Scientist: The target is a recombinase zinc beta ribbon domain-containing protein from an Actinomycetota bacterium.

Target sequence: MNRNYMELKLKKLTSHLARLVYGGNYIRGNAVTMKRVCGNPRCRCATQDKKHISLYLCRKQQGKTTMTYVPARLEEDIQKKIANYHRIKDMLEKVSELNYKDLKLSKDTKENV

Starting antibody Fv: VH: EVQLVQSGAEVKKPGSSVKVSCKASGGTFSIYAFSWVRQAPGQGLEWMGGIDPIEGSTNYAQKFQGRVTITADESTSTAYMELSSLRSEDTAVYYCARKDFTYGAADIWGQGTLVTVSS VL: NFMLTQPHSVSESPGKTVTISCTRSSGDNDDFLVYWYQQRPGSAPTTVIYRFNNRASGVPDRFSGSIDSSSNSASLTISGLKTEDEADYYCQSNDLIEDIAVFGGGTKLTVL

Structure prediction before any mutation:
């Protein structure tokens, strides 16, 4: 791996990362699905074991876990935001790793003068 | 229920091309990346390449660079892999796999598509 | 850029514990992120372990993963071995710089 190749990789990554960050379409958390029966004892979900499937946004804040119900009309939007947050985190790690490798290369070059 | 359903088996002649489809059902297509992995008879898994629809980018294993094209069509929730200039050693089962960014790994694999290259 | 080496085969009796190794040929003493896949004969692979020690949904807790970053190695451990665990197991990691996935050669687990 040479420095020119690493610089090109870094530029591509940071350009994409910038688009995701400036898009602002992300939220920290995880999507959790739950099968639930409603509170109506006459409903098919209670009488025929046909549970409702619901989406929740699960977050940890200050050691506490919160579960926020996501209505069906918002599910796609929230799942996109969750995925984008994890994409951003993954890309930050890649940028950091490339910069770490650049540090290692720069240190070895200076030490071998 | 989320599934990846691949197109059917194909028999091809050397020098031709094959295009395998991978249709995702039961989920939001655009939030995932997709990989293609092949397995020759009696052999292990070999990564060919992948696509991230949001990044608009593809990456290919160097062995397949120039012969493989991976695409995705969000409107049909379908990823594609096309391999050109087929040889007998390209005989394999071709798998698609979906990457869930929460896990950083494939969470669902397609059933596989057998491509046989013979004269 | 690197290779992942697995034993060709391992075998063990039902109820026992087996460990399958995965060694990266080169790399810094960084995070060695390893993924494990199970492939039963005639079937597509399924994900067992992600990010070295996390079980995929539906995977029994007798499956566990570990890494030793200082030796560039990872392990899949299956305790309470069952005949249904007989399969091929593949490790996989990513080459961050080349932006590619690298698979190990696979390990055939036989349950006798």
């Amino acid at each position: 791996m040479n420095r020119n190749y690493m610089e090109l990789k870094l530029k591509k990554l940071t350009s994409h990362l910038a688009r995701l960050v400036y898009g602002g379409n992300y939220i920290r958390g995880n999507a959790v699905t739950m099968k639930r029966v409603c509170g109506n004892p006459r409903c098919r979900c209670a009488t025929q074991d046909k549970k409702h499937i619901s989406l929740y946004l699960c977050r940890k804040q200050q050691g506490k876990t919160t579960m926020t119900y996501v209505p069906a009309r918002l599910e796609e939007d929230i799942q996109k935001k969750i995925a984008n947050y994890h994409r951003i985190k993954d890309m930050l790690e890649k940028v950091s790793e490339l910069n770490y490798k650049d540090l290692k290369l720069s240190k070895d070059t200076k030490e071998n003068v | 229920e989320v599934q990846l359903v691949q197109s059917g088996a194909e028999v091809k002649k050397p020098g031709s091309s094959v295009k395998v489809s991978c249709k995702a059902s039961g989920g939001t297509f655009s939030i995932y990346a997709f990989s293609w992995v092949r397995q020759a008879p009696g052999q292990g898994l070999e990564w060919m390449g992948g696509i991230d629809p949001i990044e608009g980018s593809t990456n290919y294993a160097q062995k397949f660079q120039g012969r493989v094209t991976i695409t995705a069509d969000e409107s049909t929730s379908t990823a594609y892999m096309e391999l050109s200039s087929l040889r007998s050693e390209d005989t394999a089962v071709y798998y698609c796999a979906r990457k869930d960014f929460t896990y950083g790994a494939a969470d669902i694999w397609g059933q596989g598509t057998l491509v046989t290259v013979s004269s | 850029n690197f290779m992942l080496t697995q034993p060709h085969s391992v075998s063990e009796s039902p109820g026992k514990t087996v460990t399958i190794s995965c060694t990266r040929s080169s790399g810094d003493n960084d995070d060695f992120l390893v993924y494990w896949y199970q492939q039963r004969p005639g079937s597509a692979p399924t994900t067992v372990i992600y990010r070295f020690n996390n079980r995929a949904s539906g995977v029994p807790d007798r499956f566990s993963g570990s890494i030793d970053s200082s030796s560039n190695s990872a392990s899949l451990t299956i305790s309470g071995l069952k005949t249904e665990d007989e399969a091929d197991y593949y490790c996989q990691s990513n080459d961050l710089i080349e932006d590619i996935a690298v698979f190990g050669g696979g390990t055939k687990l036989t349950v006798l």

Colleague: Every structure and every effect on binding here is a computed prediction, not a measurement.

Scientist: Numbering sequentially along the heavy chain (HC) and light chain (LC), what does LC E98->I do?

Colleague: Predicted affinity decreases, so the parent sequence, our best so far, stays. The glutamate hydrogen-bonds to target Y5 and rests against it. Isoleucine's side chain cannot make that bond, which may be why the antibody is no longer placed reliably.

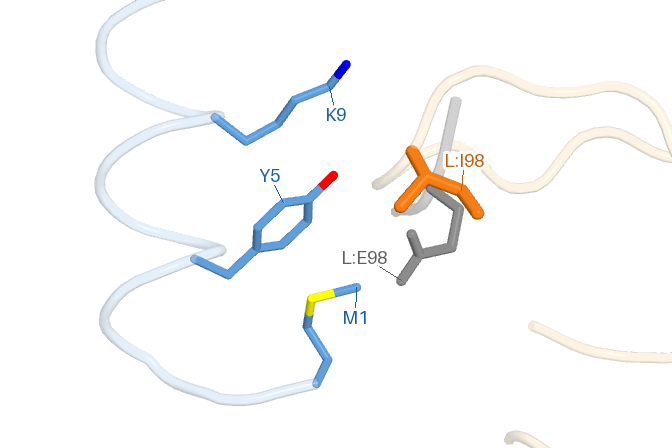
LC E98->I is shown with the old side chain gray, the new one orange, and target M1, Y5 and K9 blue. In every panel, a dashed line is a polar contact in that particular model; some don't hold up in repeat predictions, and the text doesn't count them.

Scientist: What about HC S30->Q?

Colleague: The predicted effect is negative. Serine only grazes target K80 and R87, and with the longer glutamine the binding arrangement becomes uncertain.

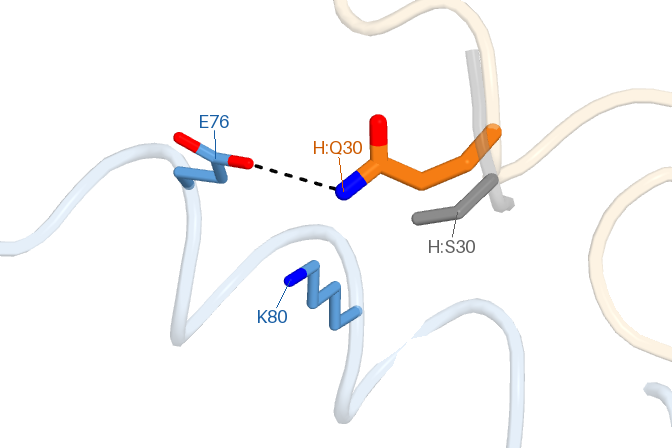
HC S30->Q is shown with target E76 and K80.

Scientist: And HC S30->I?

Colleague: Predicted affinity decreases, again without a dependable pose. Since polar and hydrophobic replacements both lose to serine, I infer that this spot near target K80 favors a small residue.

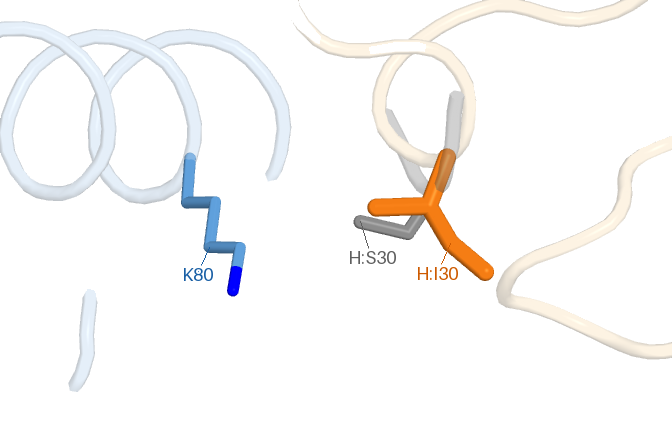
HC S30->I appears with target K80.

Scientist: The next step is LC I97->F.

Colleague: Its predicted effect is negative. Isoleucine lies against target M1 and L98 and has a backbone hydrogen bond with K9. The ring may be too bulky there, though the new complex is too uncertain to tell.

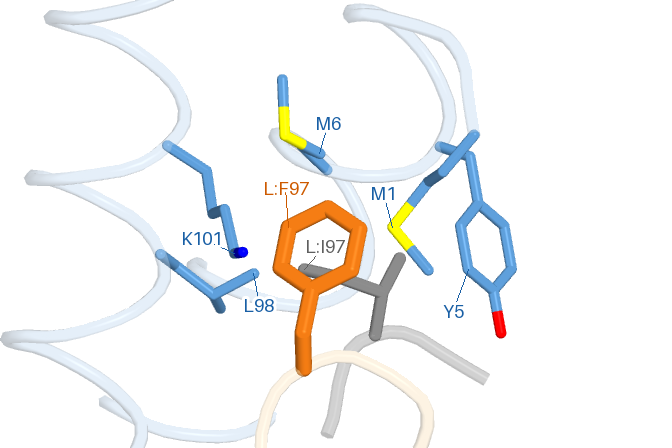
LC I97->F is drawn with target M1, Y5, M6, L98 and K101.

Scientist: How does HC T102->S fare?

Colleague: Predicted affinity increases, and the substitution enters the parent sequence. Threonine hardly reaches target N30 and H86, whereas serine settles against H86. Removing the branching methyl group may allow a closer approach.

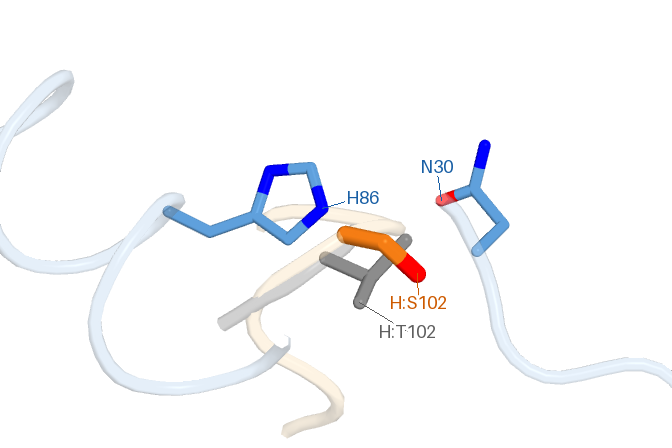
HC T102->S is shown with target N30 and H86.

Scientist: What happens with HC T28->I?

Colleague: The predicted effect is positive, so this is carried forward too. Threonine contacts target E76, while isoleucine keeps that contact and extends to Q79. Its larger nonpolar surface probably suits the carbon stems of these polar helix residues.

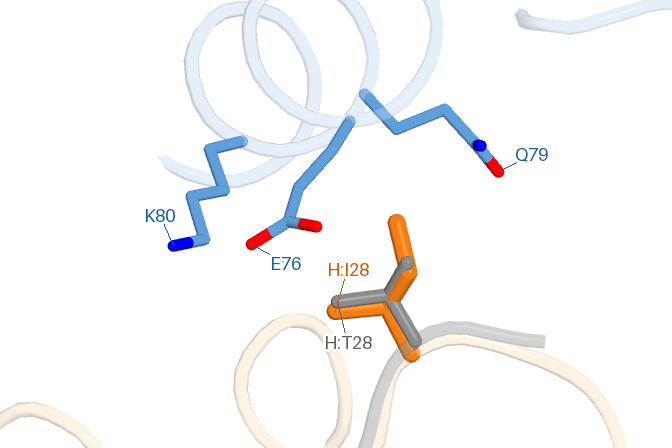
HC T28->I appears with target E76, Q79 and K80.

Scientist: And HC I31->L?

Colleague: Predicted affinity decreases, so isoleucine stays. It fits against target Q79, K80 and A83, but leucine misses A83. Elsewhere, LC L96 loses contact with target E97. The isomers are equal in size, so the position of the branch seems to matter.

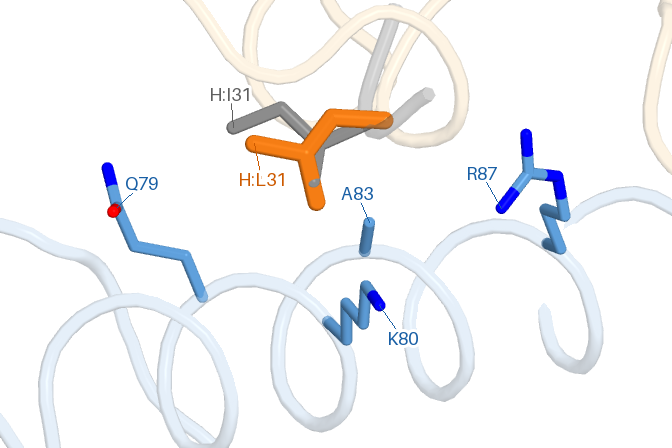
HC I31->L is drawn with target Q79, K80, A83 and R87.

Scientist: What does HC I28->Y give?

Colleague: A negative predicted effect, leaving HC I28 in place. Tyrosine retains target E76 and Q79 and adds packing and a hydrogen bond with E75. However, HC I31 comes away from target A83. That contact also disappears in the previous step, suggesting it may be worth more than the added bond.

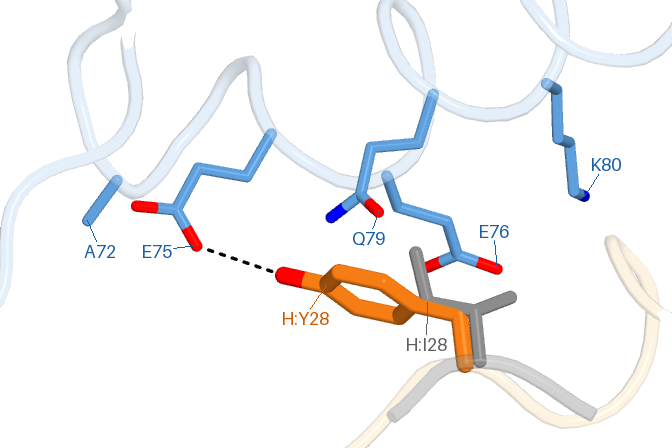
HC I28->Y is shown with target A72, E75, E76, Q79 and K80.

Scientist: How about HC D52->P?

Colleague: Predicted affinity decreases sharply. Aspartate forms a salt bridge with target R87, and with proline no trustworthy pose emerges. Losing the charge pairing is a likely cause, although proline could also distort the loop.

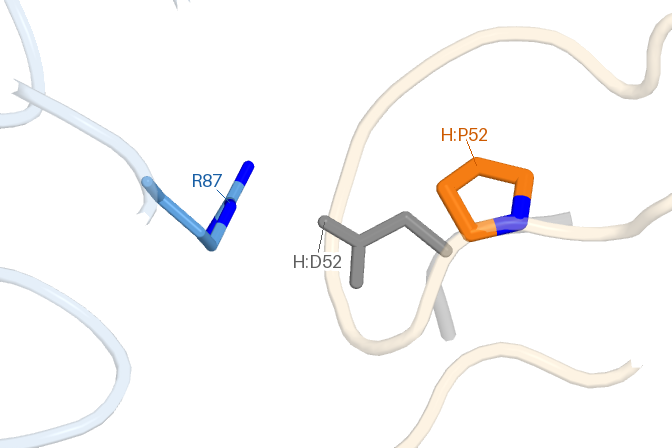
HC D52->P appears with target R87.

Scientist: Next is HC F101->I.

Colleague: The predicted effect is strongly negative. Phenylalanine leans on target R87, and isoleucine touches both R87 and A83, so the contacts alone don't explain the drop. A flat aromatic ring may suit arginine's flat, charged end better than a branched chain does.

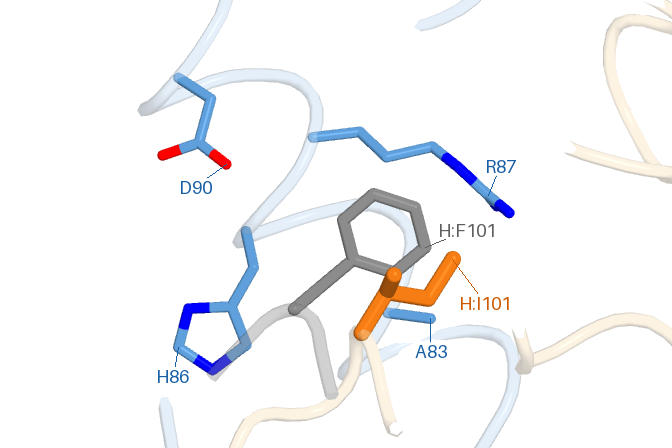
HC F101->I is drawn with target A83, H86, R87 and D90.

Scientist: What comes of HC E55->F?

Colleague: Predicted affinity increases, and HC F55 joins the parent sequence. Glutamate hydrogen-bonds to target H16 in the starting design, but by this step it only brushes H16, L20 and M91. Phenylalanine presses against all of these and R19. The leucine and methionine offer a greasy patch that plausibly prefers a ring to a charge.

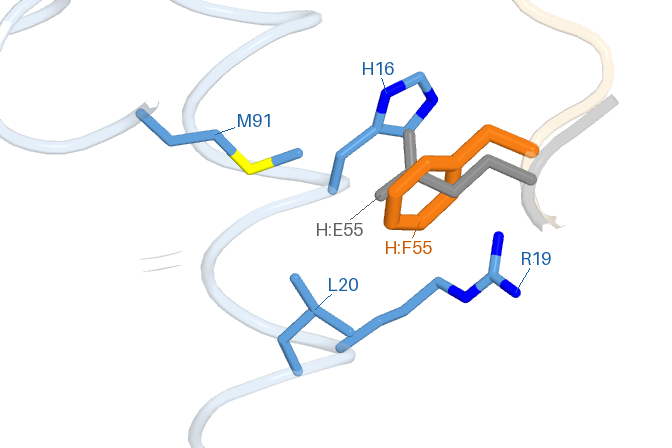
HC E55->F is shown with target H16, R19, L20 and M91.

Scientist: And HC F101->W?

Colleague: Predicted affinity is about the same, so phenylalanine stays. Tryptophan holds on to target R87 and adds D90, while LC I97 trades target K101 for E97. This fits a preference for an aromatic ring, with no evident benefit from a bigger one.

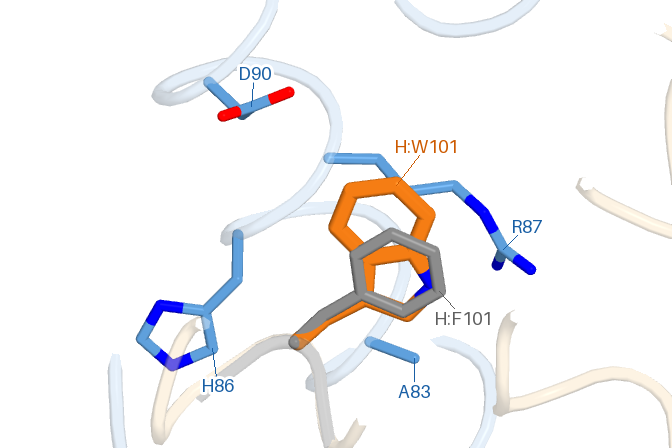
HC F101->W appears with target A83, H86, R87 and D90.

Scientist: What does LC I97->P do?

Colleague: The predicted effect is roughly neutral, and the parent sequence keeps isoleucine. That residue now sits against target M1 and K101, whereas proline meets E97 and K101. LC L96 loses its contact with target K94, but LC D30 is no longer close to the like-charged target E97. Lost packing and eased repulsion may cancel.

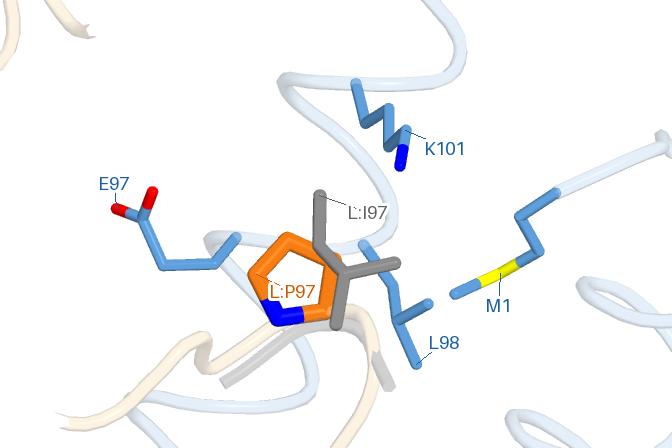
LC I97->P is drawn with target M1, E97, L98 and K101.

Scientist: How does HC S102->K compare?

Colleague: Predicted affinity hardly changes, so serine remains. Lysine keeps the contact with target H86 and both packs against and hydrogen-bonds to N30. HC F101 also reaches target H86, and the close approach of LC D30 to target E97 disappears. These favorable-looking changes don't explain the flat result.

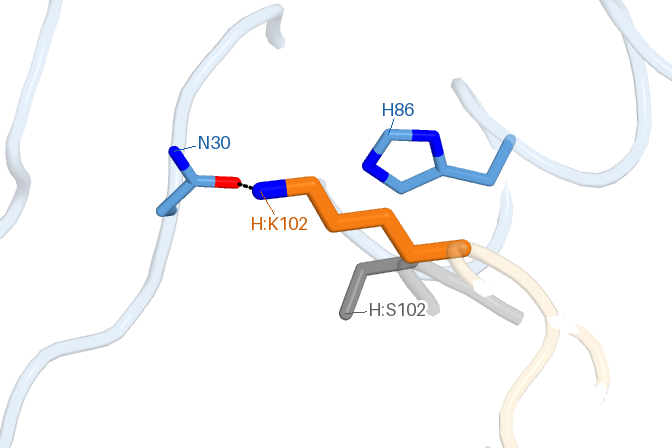
HC S102->K is shown with target N30 and H86.

Scientist: And HC F101->Q?

Colleague: The predicted effect is negative, and glutamine is not kept. It preserves the contact with target R87 and adds A83, while LC D30 no longer crowds target E97. Yet both glutamine and isoleucine lose here while tryptophan holds level, which points to the ring as the feature that matters.

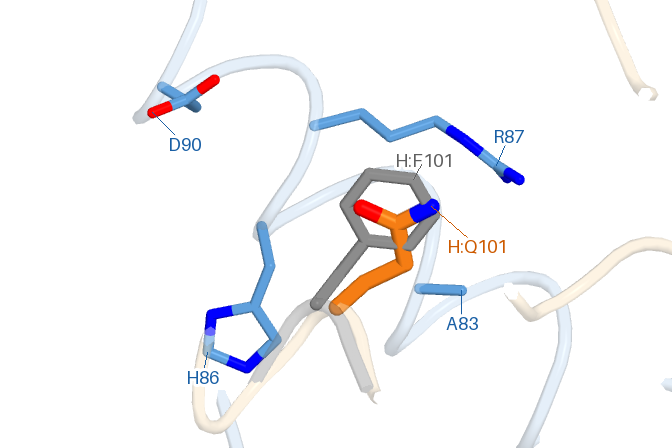
HC F101->Q appears with target A83, H86, R87 and D90.

Scientist: Which design is best overall?

Colleague: The one carrying HC T28->I + HC E55->F + HC T102->S. Its predicted affinity increases greatly over the start, and its interface is modelled with confidence.

Final sequence: VH: EVQLVQSGAEVKKPGSSVKVSCKASGGIFSIYAFSWVRQAPGQGLEWMGGIDPIFGSTNYAQKFQGRVTITADESTSTAYMELSSLRSEDTAVYYCARKDFSYGAADIWGQGTLVTVSS VL: NFMLTQPHSVSESPGKTVTISCTRSSGDNDDFLVYWYQQRPGSAPTTVIYRFNNRASGVPDRFSGSIDSSSNSASLTISGLKTEDEADYYCQSNDLIEDIAVFGGGTKLTVL

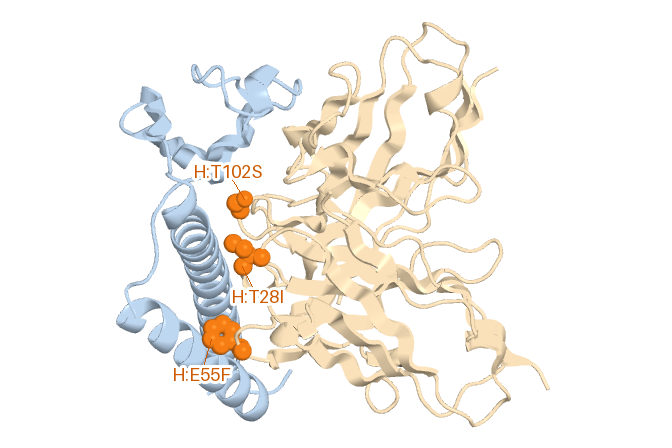
The whole final complex shows the target in pale blue and the antibody in pale orange, with HC I28, F55 and S102 as orange spheres.

Scientist: So what does this target want from a binder?

Colleague: The predictions favor an interface centered on target R87, with an acidic side chain at HC 52 for the salt bridge and an aromatic one at HC 101. HC I54 also packs against that arginine, and the backbone of HC S30 hydrogen-bonds to it.

Around this center, they favor well-fitting hydrophobic residues: isoleucines at HC 28 and 31 along the target helix from E76 to A83, and phenylalanine at HC 55 against target H16, R19, L20 and M91. At HC 102, beside target H86, serine and lysine do about equally well, so avoiding threonine's branch may matter more than size.

On the light chain, LC D99 forms a salt bridge with target K94 and LC L96 rests on target K94 and E97, though neither position is varied. LC 97 accepts isoleucine or proline. Glutamate is favored over isoleucine at LC 98, although in the final model it contacts target M1 instead of Y5.

The predictions argue against enlarging HC 30, removing the ring at HC 101, or placing proline at HC 52, leucine at HC 31, tyrosine at HC 28 or phenylalanine at LC 97. Extra contacts alone do not reliably raise predicted affinity, so favor side chains whose shape and chemistry match their patch while preserving the packing nearby.